Researcher: The target is an ASCH domain-containing protein from metagenomes.

Target sequence: MRIIGFSKKWEKFNNVEFTTFRFPRKDRDWSADEEVQVVLKPRSKEREPLGVARIIHKETLAIRDISKYEAVLDGFANCLDMWLWLGKPKQDKLINKLTLRWLF

Starting minibinder: MKLTPEERELVLEFAEEYEAKYGMSIEEHAEKFRRAFSLDTEEGRRNARESAERALEAAEKMKRKGEKLSDFGRKRLVTQMVGALVLEELEQ

This is the structural model for those sequences.
């Protein structure tokens, strides 16, 4: 069971389902139906296991195609704030929109 | 969903401990569970049942090994454990 890490406690974690946007991994990308351990700050002394979730949906899209609605649901005020958070990626760069459902 | 006496005892133990520490009652957990899942649909009931079953399994392992989730994860764990009681009542 792989660890999916977060740097802060997002309000979206209070929902049964929530999204996270992750750039594709070269070695083993995230997969639909995969179960993951959700961990706050996984590589620090402040690490905090939050629970276990399943990736119930994976959608690959270009940065330019992320809607305001998707950015807001992911926890940002708008697309600009999300883009800054992601490190100002090029607009045609591909990213995975992962939808997670808490198992516990 | 039909709980064994052992599963029911486990739910009550975790819920009572959580209420003693944080003040959230079993009834509040049950209402949170009903709001989190679409129990009026078959898909919602399936997702809710899976979550309740996985929570019971996780709680049993944590009790056996002495492991704990964070306070954030514990609230959800207990809510989904109480959800097993909600589903049992719904299916009577």
């Amino acid at each position: 069971m792989r660890i999916i890490g977060f740097s802060k406690k997002w309000e979206k974690f209070n929902n049964v389902e929530f999204t996270t946007f992750r750039f594709p991994r070269k070695d083993r990308d995230w997969s639909a139906d995969e179960e993951v351990q959700v961990v706050l700050k996984p590589r620090s002394k402040e690490r905090e296991p939050l629970g276990v979730a399943r990736i119930i949906h994976k959608e690959t899209l270009a940065i330019r195609d992320i809607s305001k609605y998707e950015a807001v649901l992911d926890g940002f005020a708008n697309c600009l704030d999300m883009w800054l958070w992601l490190g100002k990626p090029k607009q045609d760069k591909l990213i995975n929109k992962l939808t997670l459902r808490w198992l516990f | 969903m039909k709980l064994t006496p052992e599963e029911r005892e486990l739910v009550l133990e975790f819920a009572e401990e959580y209420e003693a520490k944080y003040g959230m009652s079993i009834e509040e957990h049950a209402e949170k569970f009903r709001r989190a899942f679409s129990l009026d649909t078959e898909e919602g009931r399936r997702n809710a049942r899976e979550s309740a079953e996985r929570a019971l399994e996780a709680a049993e392992k944590m009790k056996r090994k002495g492991e704990k989730l964070s306070d954030f994860g514990r609230k959800r764990l207990v809510t989904q454990m109480v959800g097993a009681l909600v589903l049992e009542e719904l299916e009577q």

Modeller: Every structure and binding outcome here is computed, not measured.

Researcher: What does Ala55Pro, in the binder's helix 3, do?

Modeller: Predicted affinity falls. Ala55 only grazes the target's Leu103 and Phe104. Proline sits more firmly against Leu103, but the binder loses hydrogen bonds from Asn47 to target Arg101 and from Ser70 to target Glu48. Proline lacks the amide hydrogen a helix needs, so it may distort helix 3, outweighing the few contacts gained.

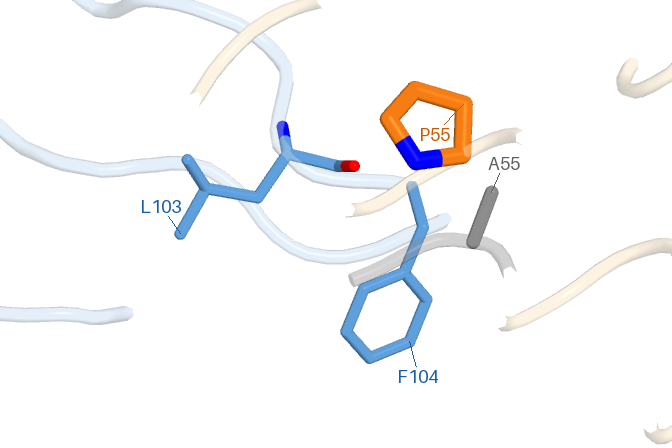
Ala55Pro beside target Leu103 and Phe104, with the old side chain in gray, the new one in orange and target residues in blue. In every panel, a dashed line is a polar contact in that particular model; the description keeps to bonds found in a majority of the models.

Researcher: What about Ser70Ala in a loop, with Arg76Glu and Leu77Phe in helix 4?

Modeller: That mutant ranks far lower, with no reliable placement on the target. In the starting design, Ser70 hydrogen-bonds to the target's Glu48 and Pro49 backbone. Arg76 bonds to the target's Leu50 backbone and lies against Trp102 and Phe104, and Leu77 also touches that phenylalanine. Removing a hydroxyl, reversing a charge and adding bulk could each contribute.

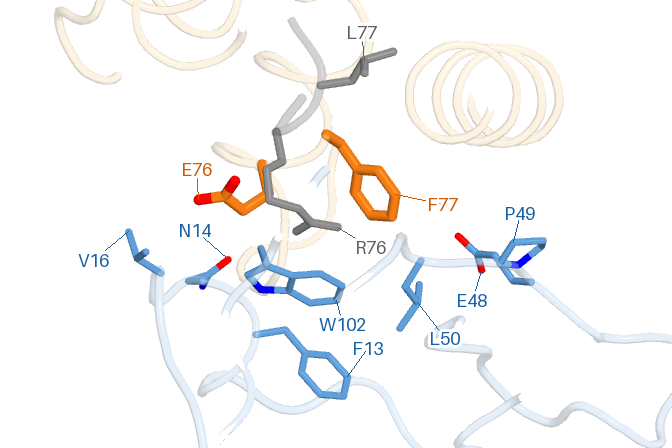
Arg76Glu and Leu77Phe, with target residues including Phe13, Leu50 and Trp102.

Researcher: And Ala36Asn in helix 2, with Ser51Val and Ala55Phe in helix 3?

Modeller: Predicted binding is greatly reduced, and the complex becomes uncertain. All three original residues are small and only brush the target: Ala36 at Val16, Ser51 at Trp102 and Leu103, and Ala55 at Leu103 and Phe104. A light contact need not mean spare room, so the larger side chains may crowd the interface.

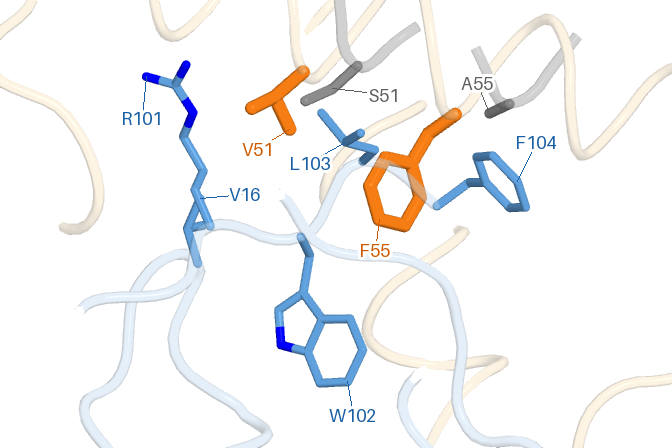
Ala55Phe and Ser51Val near target Trp102, Leu103 and Phe104.

Researcher: How does Glu50Asp in helix 3 fare?

Modeller: Predicted affinity falls sharply. Both acids form a salt bridge with the target's Arg54, so the contacts don't explain the drop. Aspartate is one carbon shorter and less suited to helices, which might make the same pairing harder to hold.

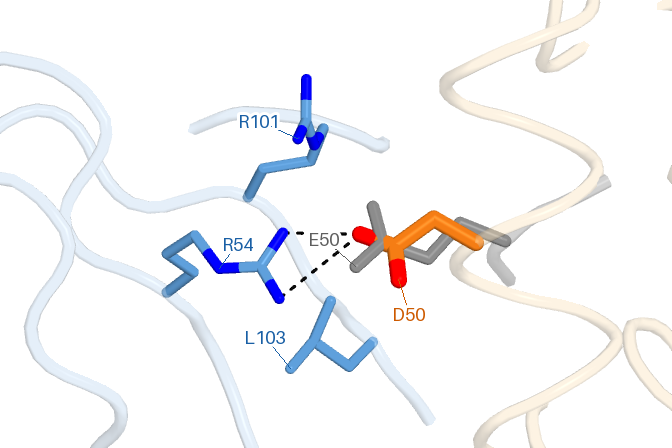
Glu50Asp with target Arg54, Arg101 and Leu103.

Researcher: Further along that helix, what about Ala58Asn?

Modeller: It is predicted to impair binding severely. Asparagine touches the target's Phe104 as alanine does, and the binder's Arg54 and Phe72 pick up contacts, but its Leu77 loses hold of Phe104. A larger, polar amide probably disturbs the nonpolar cluster around that ring.

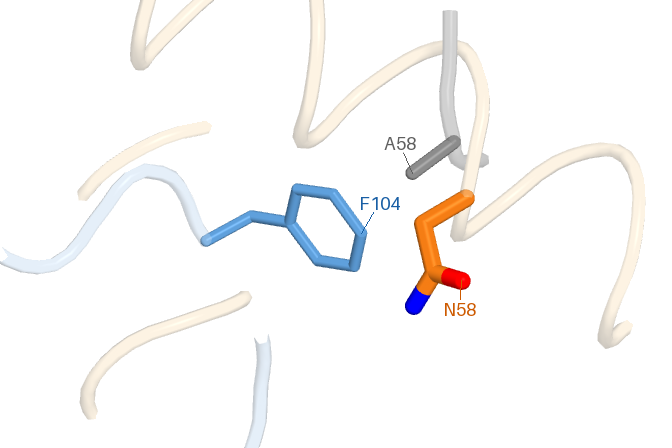
Ala58Asn beside target Phe104.

Researcher: Suppose we combine Phe37Tyr in a loop, Asn47Leu in helix 3 and Phe72Asp in helix 4?

Modeller: Predicted affinity rises, and this becomes the running best, with all three mutations carried forward. Tyr37 keeps the aromatic contact with target Val16. Leu47 rests against target Arg101 where asparagine makes a hydrogen bond, a reminder that arginine's long stem offers a nonpolar surface. Asp72 gives up the target's Phe13 and Leu50 for a salt bridge with its Lys9. Elsewhere, binder Arg76 gains a hydrogen bond to the Phe13 backbone, while binder Ser70 loses its bond to Glu48. This mutant alone cannot show which mutation helps.

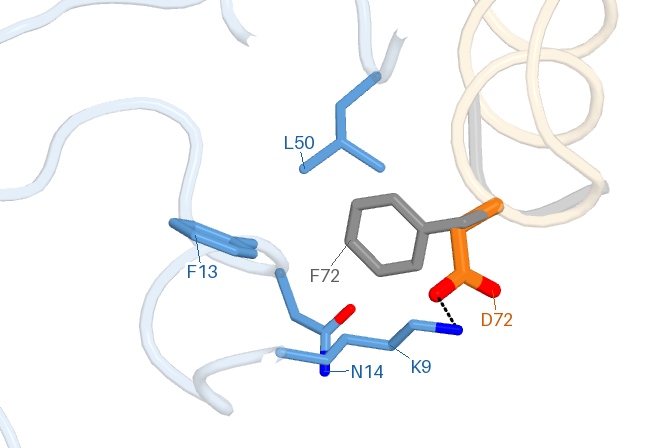
Phe72Asp with target Lys9, Phe13, Asn14 and Leu50.

Researcher: From there, what do Ala36Gly, Leu47Phe and Ala55Asp do together?

Modeller: They rank far below the running best, and no dependable binding arrangement emerges. Glycine may loosen helix 2 near target Val16, and a rigid ring may fit target Arg101 less well than leucine. Aspartate also brings a charge close to the target's nonpolar Phe104. Any of these could be responsible.

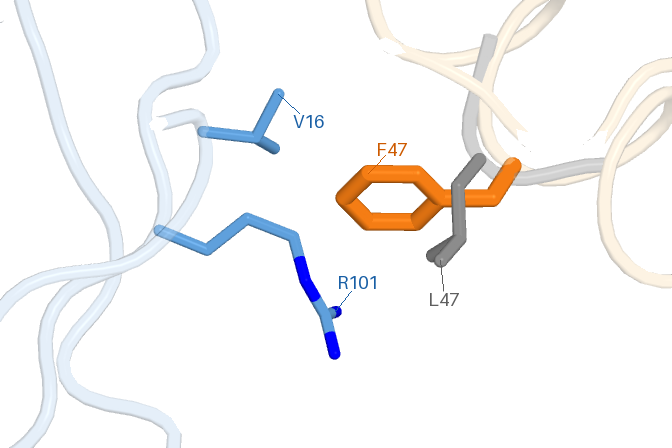
Leu47Phe overlaid on the earlier design's pose, with target Val16 and Arg101.

Researcher: What about Glu50Met, Asp72Trp and Arg76Ser?

Modeller: Predicted binding is much reduced, leaving the binder's position unresolved. Methionine and tryptophan cannot make the salt bridges to target Arg54 and Lys9. Serine is probably too short to replace Arg76, which reaches the target's Phe13 and Leu50 backbone while lying along Trp102 and Phe104. The separate costs are unknown.

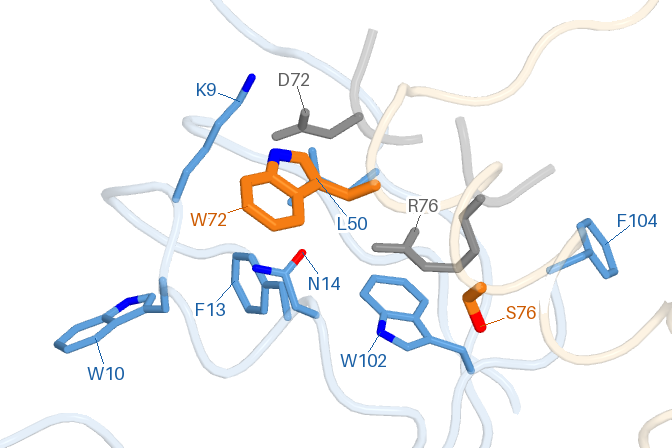
Asp72Trp and Arg76Ser, with target residues including Lys9, Phe13, Trp102 and Phe104.

Researcher: And Leu47Glu by itself?

Modeller: Predicted affinity drops steeply. An acid might seem a natural partner for the target's Arg101, but glutamate hardly meets it, whereas leucine lies against it. The binder's Tyr37 also loses target Val16. I infer that nonpolar contact serves this position better than an opposite charge that forms no salt bridge.

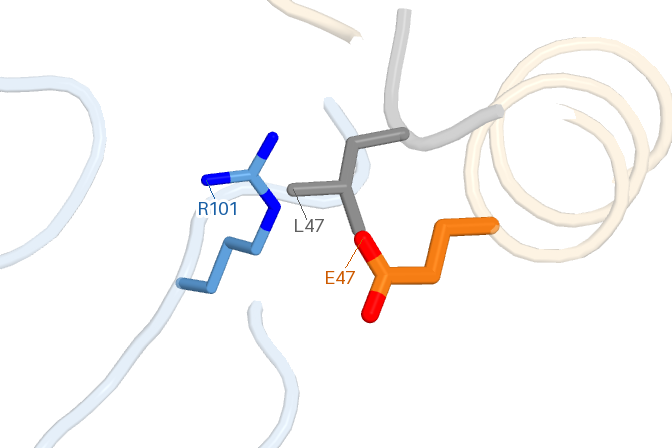
Leu47Glu beside target Arg101.

Researcher: How about Ala36Met, Ser51Ile and, in the binder's helix 3, Arg54Asn?

Modeller: The combination is predicted to impair binding greatly, and yields no trustworthy complex. In the running best, Ser51 hydrogen-bonds to the backbone of target Trp102 and Leu103, which isoleucine's side chain cannot do. The binder's Arg54 pairs with target Glu35 and touches Phe104, while asparagine has neither its charge nor its reach. Methionine adds bulk near target Val16, so there are several plausible causes.

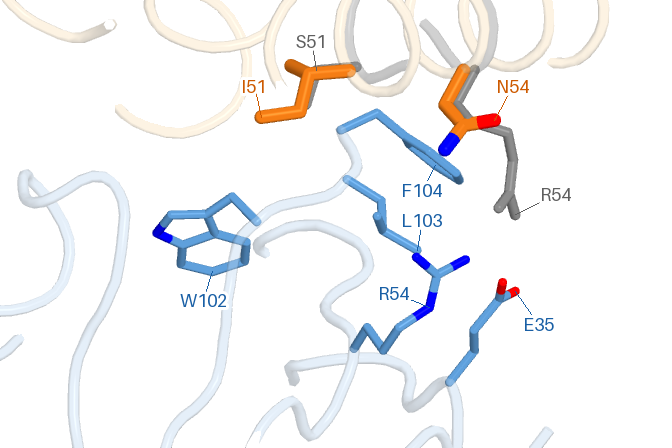
Arg54Asn and Ser51Ile with target Glu35, Arg54, Trp102, Leu103 and Phe104.

Researcher: What does Ala36Val do alone?

Modeller: It ranks lower. Both residues merely skim the target's Val16, so the contacts offer no explanation. Alanine favors a helix more than valine does, and its role may be to support helix 2.

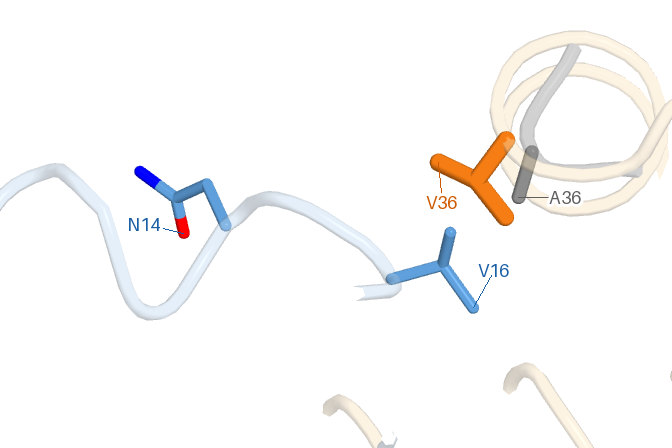
Ala36Val near target Asn14 and Val16.

Researcher: And Ser51Trp?

Modeller: Predicted affinity falls a long way, and the binder has no convincing placement. This single mutation replaces a small hydroxyl, bonded to the backbone of target Trp102 and Leu103, with a large double ring. Serine sits so close to that strand that there is probably little room for more. That also fits the mutants containing valine or isoleucine here.

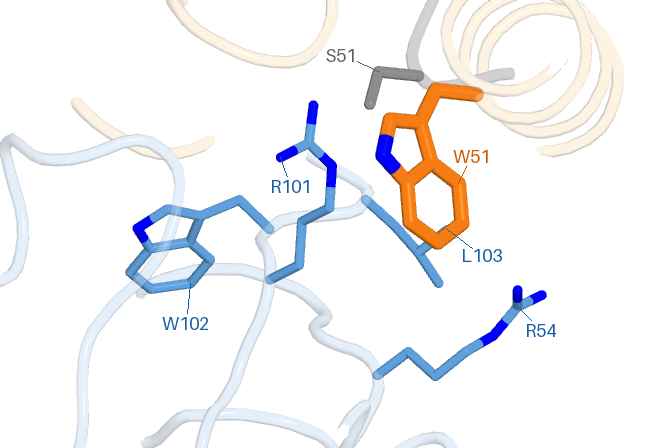
Ser51Trp with target Arg54, Arg101, Trp102 and Leu103.

Researcher: What if Asp72Phe restores the starting residue?

Modeller: Predicted binding is essentially unchanged, so the running best keeps aspartate. Phenylalanine trades the salt bridge with target Lys9 for nonpolar contact with Phe13 and Leu50, and binder Ser51 loses its bond to target Trp102. The two arrangements appear about equally useful. This suggests the earlier gain comes mainly from the binder's Tyr37, Leu47 or both.

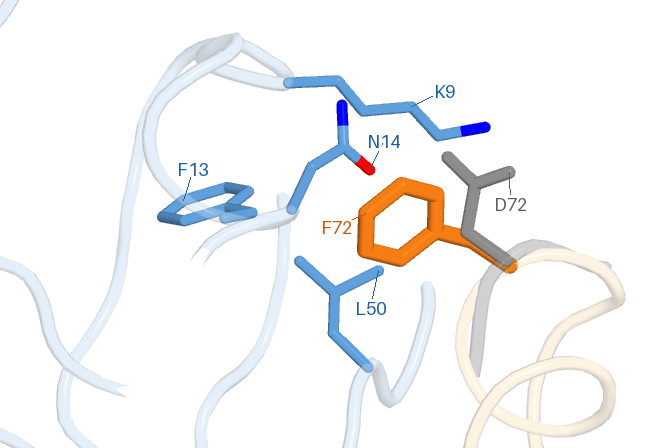
Asp72Phe with target Lys9, Phe13, Asn14 and Leu50.

Researcher: What happens with Ala36Lys, Glu50Asp and Leu77Ala?

Modeller: This mutant ranks much lower, and how it would sit on the target is unclear. Glu50Asp is already costly by itself in the starting design, and may be here too. Alanine at 77 also removes most of a side chain that covers target Phe104, while lysine puts length and charge near target Val16.

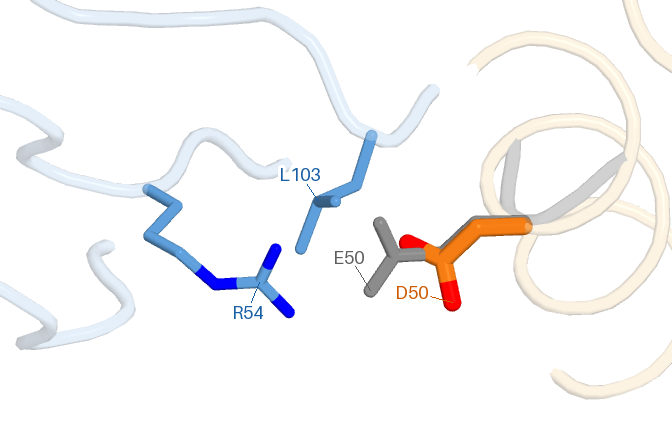
Glu50Asp overlaid on the earlier design's pose, with target Arg54 and Leu103.

Researcher: How does Gln80Ile in helix 4 compare?

Modeller: It is predicted to improve binding, and joins the running best. Glutamine only grazes the target's Leu103 and Phe104, whereas isoleucine settles against Phe104, as the binder's Ala58 and Leu77 do. Replacing a polar amide with hydrocarbon probably buries the ring better. Binder Glu50 loses its contact with target Leu103, but binder Arg46 also no longer sits near the like-charged target Arg101.

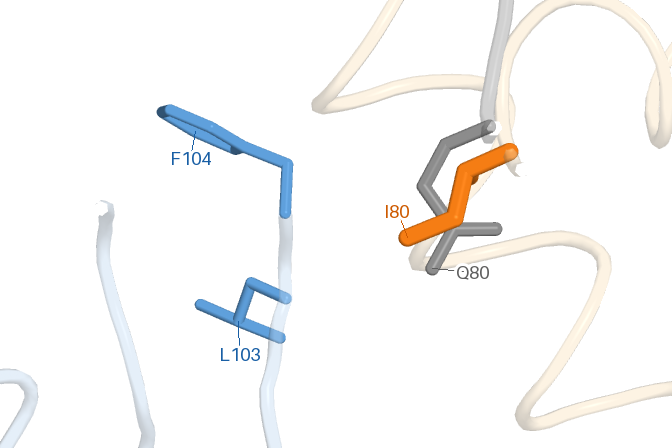
Gln80Ile beside target Leu103 and Phe104.

Researcher: In the same helix, what about Gly73Gln?

Modeller: Predicted binding is strongly reduced. Glycine scarcely reaches the target's Leu50, while glutamine contacts both Leu50 and Gly51. However, binder Ser51 loses its hydrogen bonds to the Trp102 and Leu103 backbone, and binder Leu69 leaves target Pro49. The binder's Asp72 also ends up near the target's acidic Glu48. The added side chain seems to act as a wedge, disrupting more than it adds.

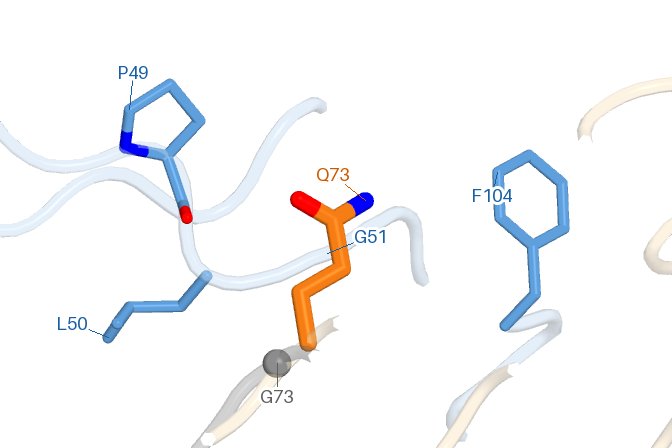
Gly73Gln with target Pro49, Leu50, Gly51 and Phe104.

Researcher: And Leu47Ile and Arg54Ile, with Leu69Arg in a loop?

Modeller: Predicted affinity falls heavily, with no credible docked structure. Isoleucine at 47 changes the shape presented to target Arg101, and at 54 it cannot form the salt bridge with target Glu35. Arginine at 69 puts a charge where leucine rests on target Pro49. Their effects cannot be separated.

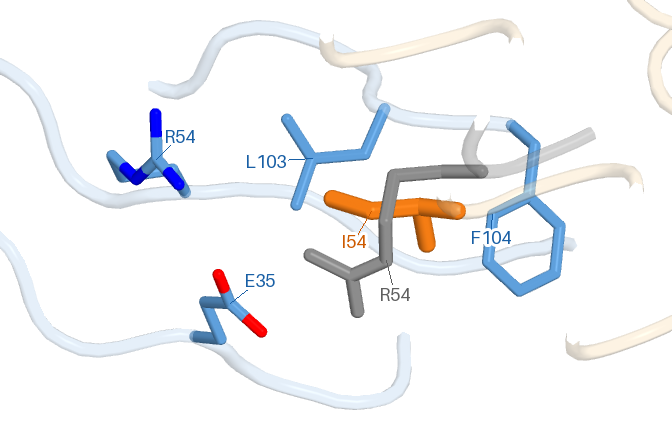
Arg54Ile with target Glu35, Arg54, Leu103 and Phe104.

Researcher: What does Arg76Lys do?

Modeller: It ranks far lower. Lysine keeps the positive charge, the hydrogen bond to the target's Leu50 backbone and the contacts with Trp102 and Phe104, and even bonds to the Phe104 backbone. The contacts therefore don't account for the loss. Arginine's broad, flat tip may suit this aromatic patch better than lysine's compact amine.

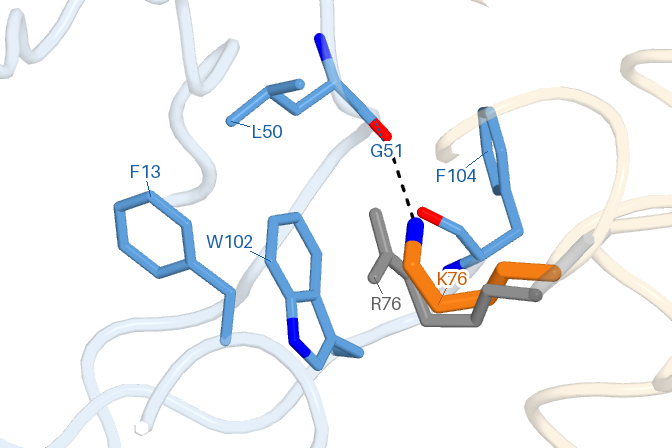
Arg76Lys with target Phe13, Leu50, Gly51, Trp102 and Phe104.

Researcher: Which design is best overall?

Modeller: The one carrying Phe37Tyr, Asn47Leu, Phe72Asp and Gln80Ile. It ranks far above the start, with a confidently predicted interface.

Its sequence: MKLTPEERELVLEFAEEYEAKYGMSIEEHAEKFRRAYSLDTEEGRRLARESAERALEAAEKMKRKGEKLSDDGRKRLVTIMVGALVLEELEQ

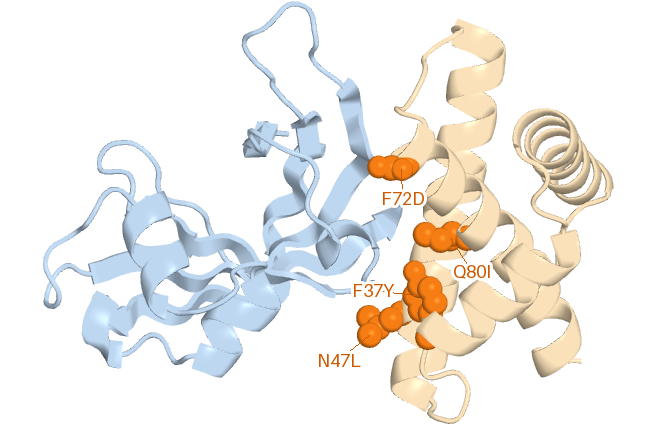
The whole final complex, with the target pale blue, the binder pale orange and side chains that differ from the start as orange spheres.

Researcher: So what does this target want from a binder?

Modeller: The predictions favor helices 3 and 4 enclosing the target's Phe104, with a small alanine at binder position 58 and nonpolar Leu77 and Ile80. Arginine is preferred at 76, where it combines contact with the target's aromatic rings and a hydrogen bond to the Leu50 backbone. Small residues are favored where the binder comes close: Ser51, bonding to the target's Trp102 and Leu103 backbone, and Gly73 beside its Leu50.

Around that center, the best design pairs binder Glu50 with target Arg54, and binder Arg54 with target Glu35. Its Leu47 lies against target Arg101 and its Tyr37 against Val16, while its Leu69 and Ser70 hold the target's Glu48 and Pro49. Position 72 can take either aspartate, facing target Lys9, or phenylalanine, facing Phe13 and Leu50.

The predictions argue against bulk at binder positions 51 and 73, asparagine at 58, glutamate at 47, proline at 55 and valine at 36. Keeping a charge is not enough either: aspartate at 50 and lysine at 76 retain the main contacts, yet both sharply lower predicted affinity.